Designing a minibinder against a putative Oceanospirillaceae acetyltransferase

The target was a putative acetyltransferase from Oceanospirillaceae.

Target sequence: MDINLRQVRNTEFDAVYGILHENATWLLSRDILQWPLDWLESISPVIKTSIDAGLFYAVEIDNEVAAVCEIKTAPEILWGNNQTEALYIHKLAIRRKYSDYGLGRNILDLIKSKAKQKNINFLRLDCVAHNDKLREYYESCGFNLEGIVDAGEVNLALYELYIQR

Starting minibinder: DEERDSYYYYYFARFLKEILSIAKELGNKKKVEEYQQLYKELKKAYKNRDKGNGREFPPLRRAILRLLREYR

In silico complex, binder last:
């Protein structure tokens, strides 16, 4: 099985949006208010701008897109006046077709490699604080809980992983 | 009312964080300053929603809705 990470092309908006929508639909079926569908639709121009800026990535398995995510380097305001250089991972969505493959760790390893190439020692992400399964998963991957913030409808759990070497 | 204010804060804060992050990544200093100010105002309005009379949130809500609609 050949797994790689590449930048999403500006011609791939429909494919990216379809994967995000599939994942959002699944989350809503499990009562997880992370990506409400009306929200996803309302921010589709933001997603397109992010793709055009080269900030979206595709994870391919044997030349088929299995997952997408957004990766940014600019400091995120949720993290305050923190000067730590990190890769910020957002909108990680694994296609339901690949949900039984255990890809989460493989994807994180690919992102760690990208961070190492940029001399960045930290990965950062967040998730809805009541998503216990996802939080347990990130902690099992070596992420540490750095805080919980009030985001209105939900609380967000902030996670950071130190990249060895 | 208050339930709707939490709803609008959740979505507007996420929207502003997203476009602020893109503006920072692209080095657009004017947009960074604009979006940071809106985010600070939104956070302040949400934080003070129970203390005041809520007059600041509806005009801010309208401004952010316009930005969301017109974003490119």
């Amino acid at each position: 099985m050949d797994i790689n990470l590449r930048q999403v092309r500006n011609t791939e908006f429909d494919a990216v949006y379809g994967i995000l929508h599939e994942n959002a639909t699944w989350l809503l079926s499990r009562d997880i208010l992370q990506w409400p569908l009306d929200w996803l639709e309302s921010i589709s121009p933001v997603i397109k701008t992010s793709i055009d800026a080269g900030l979206f990535y595709a994870v391919e398995i044997d030349n088929e897109v299995a997952a997408v995510c957004e990766i940014k380097t600019a400091p995120e305001i949720l993290w305050g006046n923190n000067q730590t250089e990190a890769l910020y991972i957002h909108k990680l969505a694994i296609r339901r077709k690949y949900s039984d493959y255990g890809l989460g760790r493989n994807i994180l390893d690919l992102i760690k490699s990208k961070a190492k190439q940029k001399n960045i020692n930290f990965l950062r992400l967040d998730c809805v604080a009541h998503n216990d399964k996802l939080r347990e998963y990130y902690e099992s991957c070596g992420f540490n809980l750095e805080g919980i913030v009030d985001a209105g409808e939900v609380n967000l759990a902030l996670y950071e992983l130190y990249i060895q070497r | 009312d208050e339930e709707r204010d939490s709803y609008y804060y959740y979505y507007f804060a996420r929207f502003l964080k997203e476009i602020l992050s893109i503006a920072k990544e692209l080095g657009n200093k004017k947009k960074v300053e604009e979006y940071q100010q809106l985010y600070k105002e939104l956070k302040k309005a949400y934080k003070n929603r129970d203390k005041g009379n809520g007059r600041e949130f509806p005009p801010l809500r309208r401004a952010i809705l316009r930005l969301l609609r017109e974003y490119r």

Every structure and binding outcome described here was computed rather than measured.

Trial 1. S6A/Y7R scored about level with the starting design, which remained the baseline. On the binder's first helix, Tyr7 had hydrogen-bonded to target Asp38, whereas the positively charged Arg7 formed a salt bridge with target Glu153. Binder Ala6 made a backbone hydrogen bond to Glu153, and binder Tyr11 took over the bond to Asp38, so the gains plausibly offset the loss.

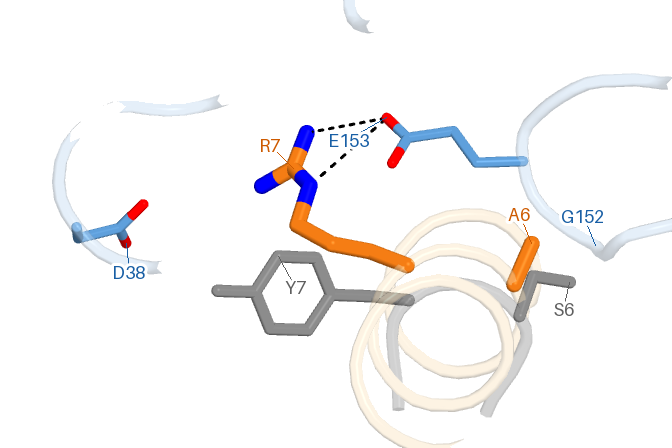
S6A/Y7R near target Asp38, Gly152 and Glu153, with old side chains in gray, new ones in orange and target residues in blue. The close-ups each come from a single predicted structure, whose polar contacts are dashed; a bond that most other predictions lack is treated as absent in the text.

Trial 2. R14L/Y71F was predicted to be severely damaging. Binder Leu14 still lay against target Trp39 but could not replace the arginine's hydrogen bond to the backbone of target Gln34. On the binder's third helix, Tyr71 had covered target Pro45, Val46 and Thr49, while phenylalanine, lacking only the hydroxyl, kept just Val46. Either swap could have been responsible.

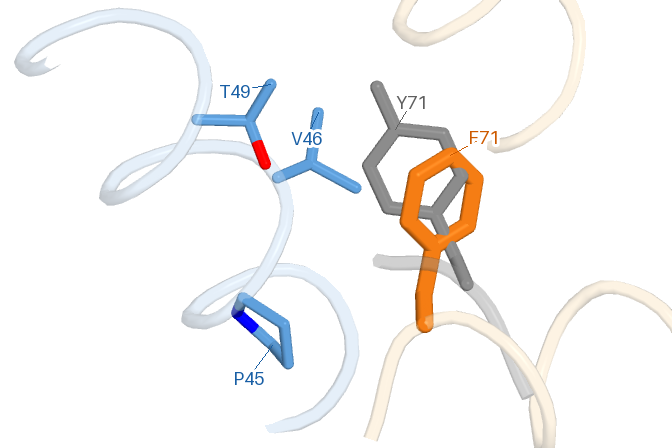
Y71F beside target Pro45, Val46 and Thr49.

Trial 3. S6A/R14M/E25Q was predicted to be tolerated, leaving the baseline unchanged. Binder Ala6 only grazed the target. Met14 gave up the bond to target Gln34, but its flexible, nonpolar chain reached both Trp39 and Leu156. Binder Gln25 preserved the glutamate's hydrogen bonds to the side chain of target Thr73 and the backbone of Thr73 and Ala74, suggesting that this site did not require a charge.

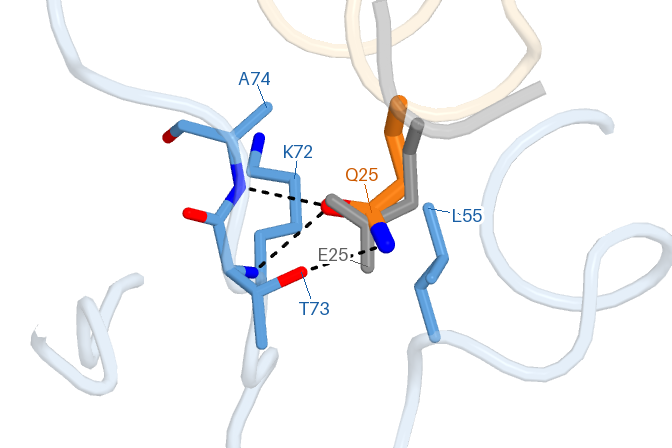
E25Q with target Leu55, Lys72, Thr73 and Ala74.

Trial 4. Y7R/Y10W/L20V scored neither above nor below the baseline and was not kept. Binder Arg7 again paired with target Glu153. Trp10 lost the tyrosine's hydrogen bond to the backbone of target Leu33 but still covered Ala151, Glu153 and Val154, and the smaller Val20 still reached target Ile77. Preserved packing may explain the even result.

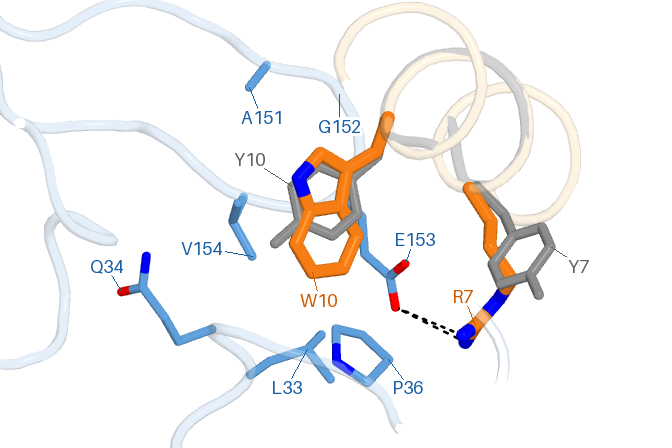
Y10W and Y7R among target Leu33, Ala151, Glu153 and Val154.

Trial 5. R14Q/Y71I scored far below the baseline. Binder Gln14 touched target Trp39 without bonding to Gln34, and Ile71 retained only Pro45 of the tyrosine's three target partners. Since the Gln34 bond had been dispensable in trial 3, suspicion fell on position 71, where a short, branched side chain probably could not span the target helix.

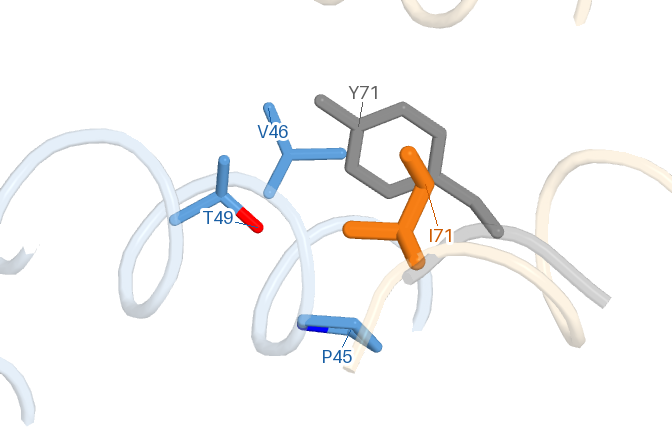
Y71I next to target Pro45, Val46 and Thr49.

Trial 6. Y9E/R14S/K24L was predicted to be damaging. Replacing the ring of binder Tyr9 with glutamate left little contact with target Ala151 and Gly152. Ser14 still met target Trp39 but not Gln34, and Leu24 lacked the amine to keep the lysine's hydrogen bond to the backbone of target Pro75. With three sites thinned together, no single cause stood out.

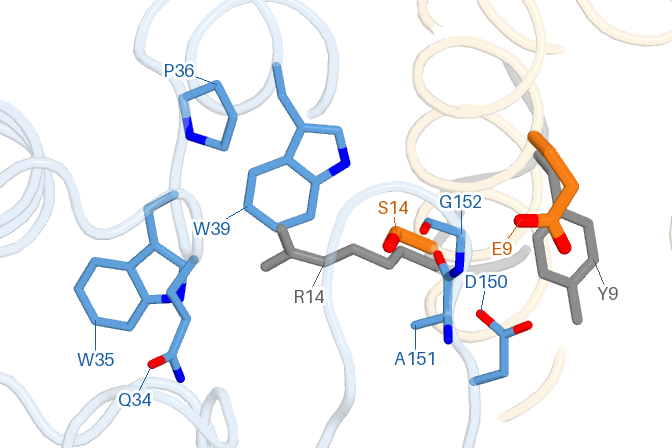
R14S and Y9E near target Gln34, Trp39, Ala151 and Gly152.

Trial 7. Y7N/Y39L scored well below the baseline. Binder Asn7 scarcely reached target Glu153, and on the second helix Leu39 lost the tyrosine's contact with target Ile77. Binder Tyr9 also came away from target Ala151 and Gly152, and Tyr10 from Val154. Shortening both side chains seemed to loosen the grip on two separate parts of the target.

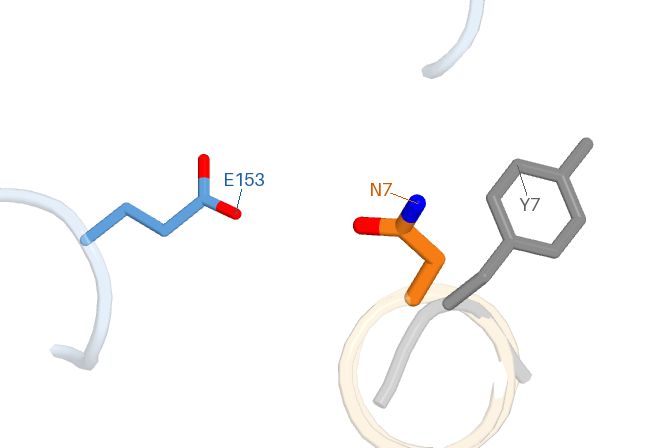
Y7N near target Glu153, with the old binder laid onto the new pose.

Trial 8. S6H/E25Y was predicted to be strongly damaging. Binder His6 shifted its contact from target Gly152 to Glu153. Tyr25 rested on target Leu55 alone, with none of the glutamate's hydrogen bonds to Thr73 and Ala74, and its neighbours Lys24 and Leu26 lost packing too. A bulky ring was probably a poor fit for a site offering several closely spaced polar groups.

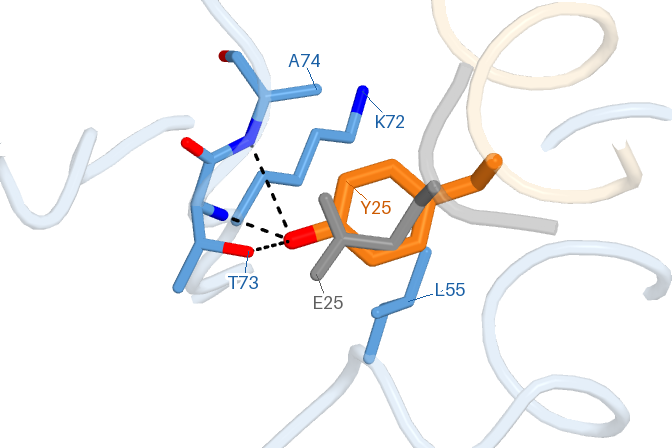
E25Y with target Leu55, Lys72, Thr73 and Ala74.

Trial 9. R14Y/Y39V scored far below the baseline. The complex could not be modelled reliably, so no new contacts could be read. The swaps put a rigid ring where binder Arg14 had met target Gln34 and Trp39, and removed the binder ring that had touched target Ile77. Which mattered more remained unknown.

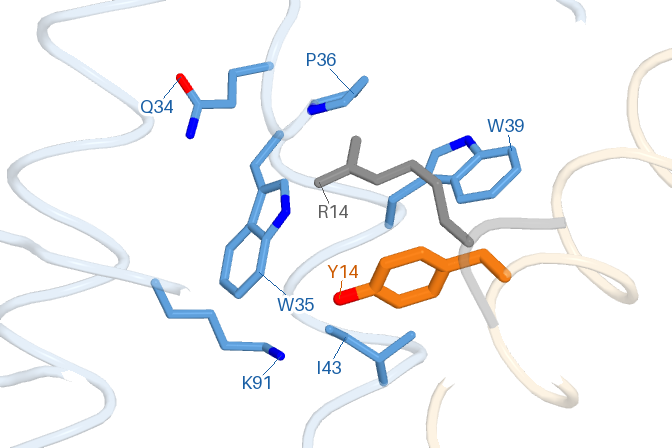
R14Y near target Gln34, Trp39, Ile43 and Lys91.

Trial 10. Y7T/F15N scored below the baseline. Binder Thr7 hydrogen-bonded to target Glu153 but no longer packed against it or reached Asp38. In the middle of the first helix, Asn15 exchanged the phenylalanine's contact with target Val46 for a hydrogen bond to Trp39. Small polar groups may have been poor compensation for two rings, particularly beside a largely nonpolar patch.

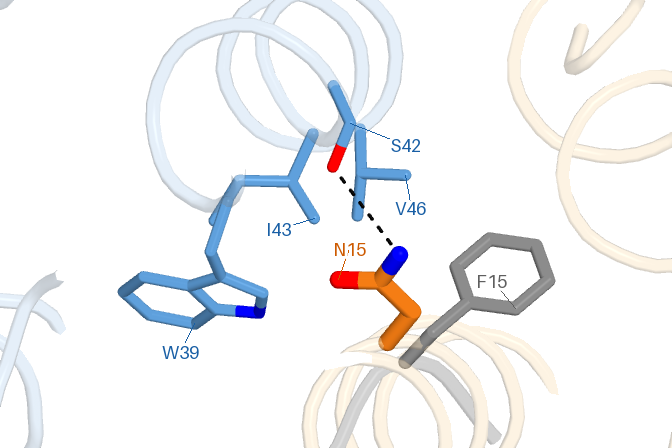
F15N among target Trp39, Ser42, Ile43 and Val46.

Trial 11. Y11A/Y71I/R72K was predicted to be highly damaging. Binder Ala11 was too short to reach target Pro36 and Trp39, and Ile71 again held only Pro45. The binder's terminal Lys72 lost what had been a marginal contact. Binder Tyr9 and Tyr10 also shed contacts with the target's Ala151–Glu153 loop, so the two missing rings may have unsettled the wider interface.

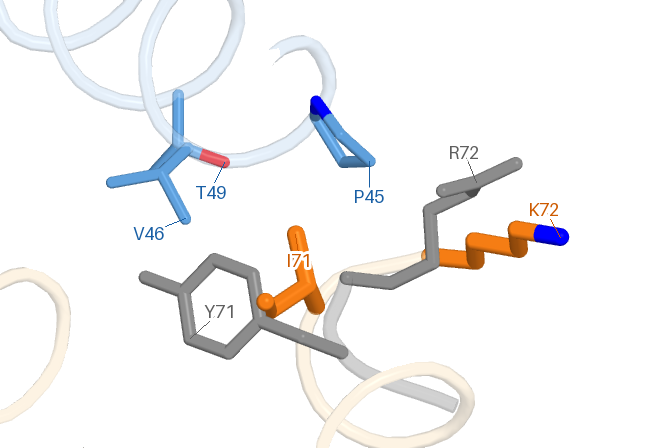
Y71I and R72K beside target Pro45, Val46 and Thr49.

Trial 12. E18Q/Y71W/R72K scored far below the baseline. No trustworthy binding geometry emerged. Binder Glu18 had formed a salt bridge with target Lys91 while lying near the like-charged Glu70, so a neutral glutamine would remove both attraction and repulsion. Losing the bridge or enlarging the ring at binder position 71 might have been responsible, but the contacts could not settle it.

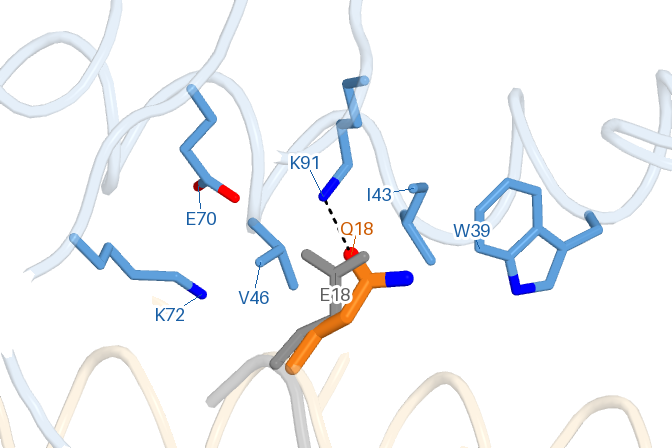
E18Q near target Trp39, Glu70, Lys72 and Lys91.

Trial 13. R14H/E25Y was predicted to be very damaging. The binder's placement was too uncertain to interpret. Both swaps replaced flexible, hydrogen-bonding side chains on the first helix with rings. The result agreed with trial 8, where Tyr25 had lost the bonds to target Thr73 and Ala74, although His14 could also have contributed.

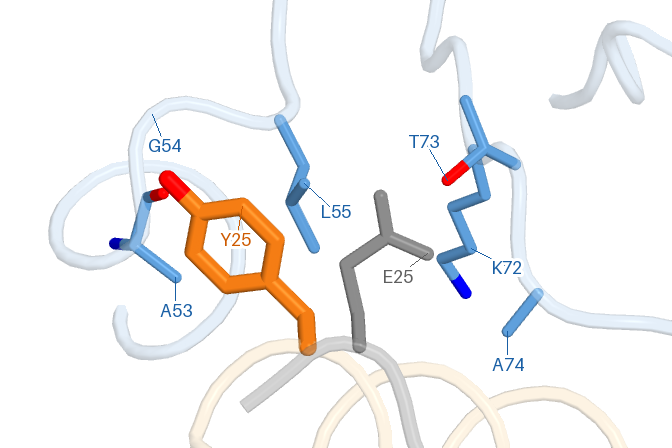
E25Y near target Leu55, Lys72, Thr73 and Ala74, with the variant laid onto the earlier design's pose.

Trial 14. I19V/Y46E/L68M was predicted to be tolerated, and the baseline stayed. Binder Val19 kept its contact with target Val46, while binder Glu46 lost the tyrosine's contact with target Gly152 and Met68 only brushed target Ser42. Binder Tyr9 and Lys24 lost contacts as well, and Glu18 gained one with target Trp39. The contacts did not explain why these losses cost so little.

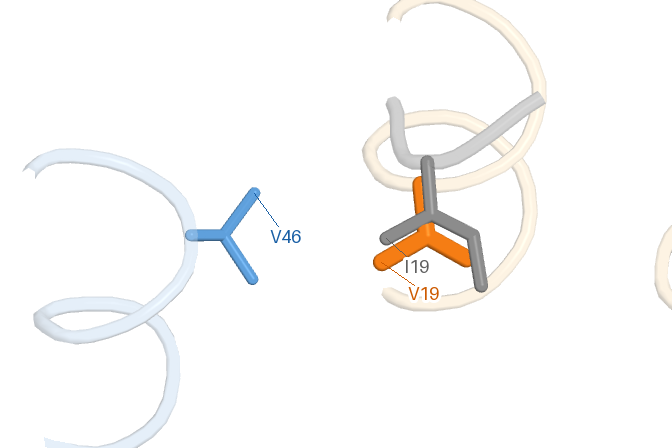
I19V beside target Val46.

Trial 15. Y7R/F15I scored above the baseline and replaced it. Binder Arg7 formed its salt bridge with target Glu153, while Ile15 left target Val46 and only lightly touched Trp39, Ser42 and Ile43. Binder Tyr10, Tyr11 and Glu18 gained packing on target Leu33, Asp38 and Trp39, respectively. A smaller nonpolar residue at 15 may have let the helix settle better. Y7R had appeared in two neutral trials, which hinted at a role for F15I without isolating it.

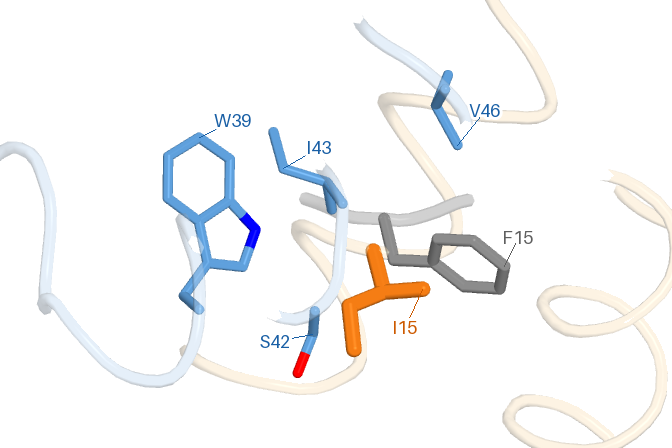
F15I among target Trp39, Ser42, Ile43 and Val46.

Trial 16. R14M/I22L/E34K was predicted to be advantageous and became the baseline, retaining Y7R/F15I. Binder Met14 again traded the bond to target Gln34 for nonpolar contact with Leu156, keeping Trp39. Leu22 lay against target Thr49 instead of Ser50, and binder position 34, on the second helix, had no stable contact before or after. Improved packing may have outweighed several losses, including the salt bridge from binder Arg7, but no swap could be credited alone.

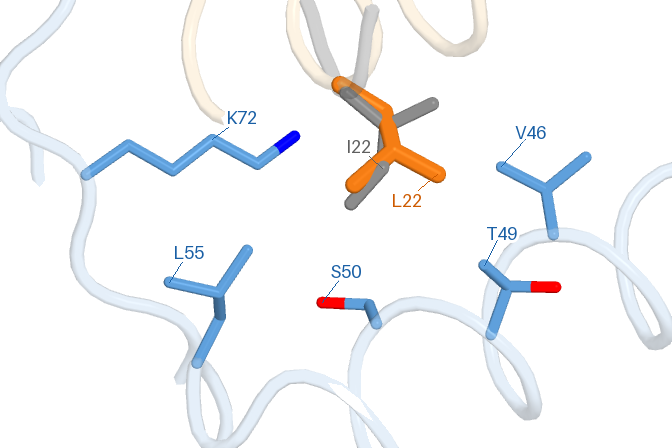
I22L near target Val46, Thr49, Ser50 and Leu55.

Trial 17. Y10F/K44S/N53A scored about the same as the baseline and was not carried forward. Without a hydroxyl, binder Phe10 lost the hydrogen bonds to the backbone of target Leu33 and Gln34, yet it still packed against Pro36, Ala151, Glu153 and Val154. Binder positions 44 and 53 made no lasting target contact. As in trial 4, the ring at 10 appeared to matter more than its hydrogen bonds.

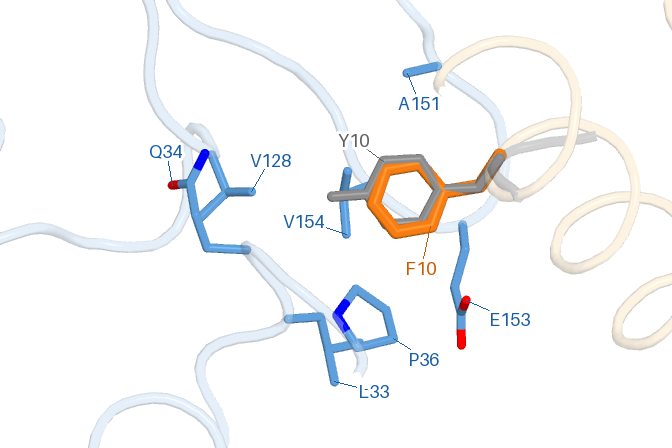
Y10F among target Leu33, Gln34, Pro36, Ala151, Glu153 and Val154.

Trial 18. R7M/I19L/E25D scored below the baseline. Binder Met7 added contacts with target Leu33 and Pro36, while Leu19 drew back from target Val46. Asp25 kept the glutamate's charge but, being one carbon shorter, lost every hydrogen bond to target Thr73 and Ala74. Together with the tolerated glutamine, this suggested that reach mattered more than charge, though the other swaps may have shared the cost.

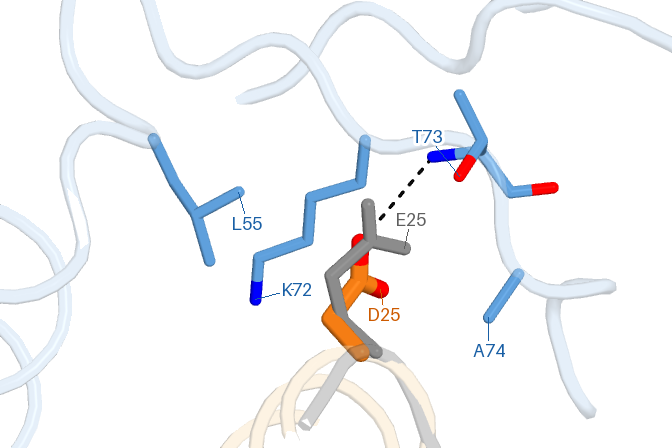
E25D with target Leu55, Lys72, Thr73 and Ala74.

Trial 19. E18M/K24W/E25F was predicted to be severely damaging. The model gave no dependable arrangement of the two proteins. All three swaps replaced charged binder residues with largely nonpolar ones, removing the groups that had bonded to target Lys91, Pro75, Thr73 and Ala74. Losing so many polar anchors at once was a plausible cause.

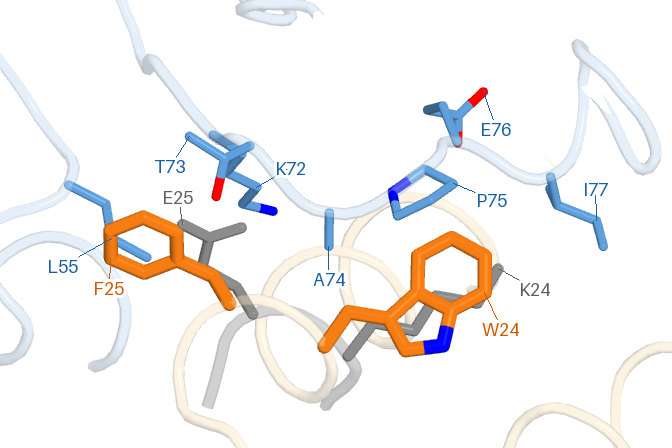
E25F and K24W near target Lys72, Thr73, Ala74 and Pro75, with the variant laid onto the earlier design's pose.

The best design overall came from trial 16 and carried Y7R/R14M/F15I/I22L/E34K. It scored far above the starting design, and its interface was predicted with confidence.

Final minibinder: DEERDSRYYYYFAMILKEILSLAKELGNKKKVEKYQQLYKELKKAYKNRDKGNGREFPPLRRAILRLLREYR

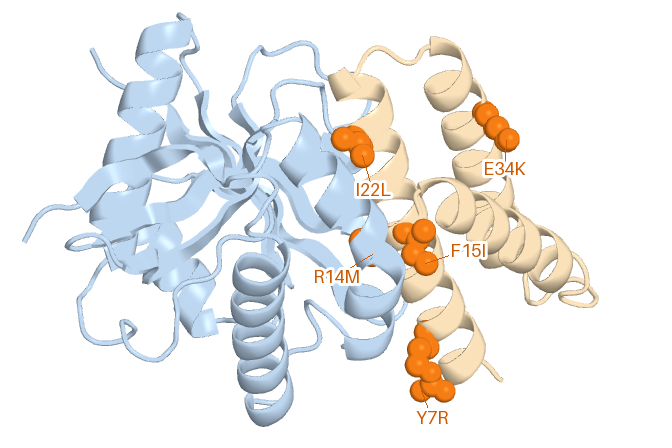
The final complex, with the target in pale blue, the binder in pale orange and side chains that differ from the start as orange spheres.

The predictions favored a binder whose first helix carried most of the interface, combining nonpolar packing with a few polar anchors. They favored an aromatic ring at binder position 10 against the target's Ala151–Val154 stretch, Tyr11 and a flexible Met14 against target Trp39, and a long side chain such as arginine at 7 beside target Glu153. Medium-sized nonpolar residues suited binder positions 15, 19 and 22. The favored anchors were Glu18, paired with target Lys91, and glutamate or glutamine at 25, long enough to bond to target Thr73 and Ala74. From the other helices, binder Tyr39 met target Ile77, and binder Tyr71 covered target Pro45, Val46 and Thr49.

The predictions disfavored designs with rings or aspartate at binder position 25, rings at 14, short polar residues at 7 or 15, or any tested replacement of Tyr11, Glu18, Tyr39 or Tyr71. Because swaps always came in groups, these preferences were inferred from combinations, and those seen repeatedly, at positions 25 and 71, had the strongest support.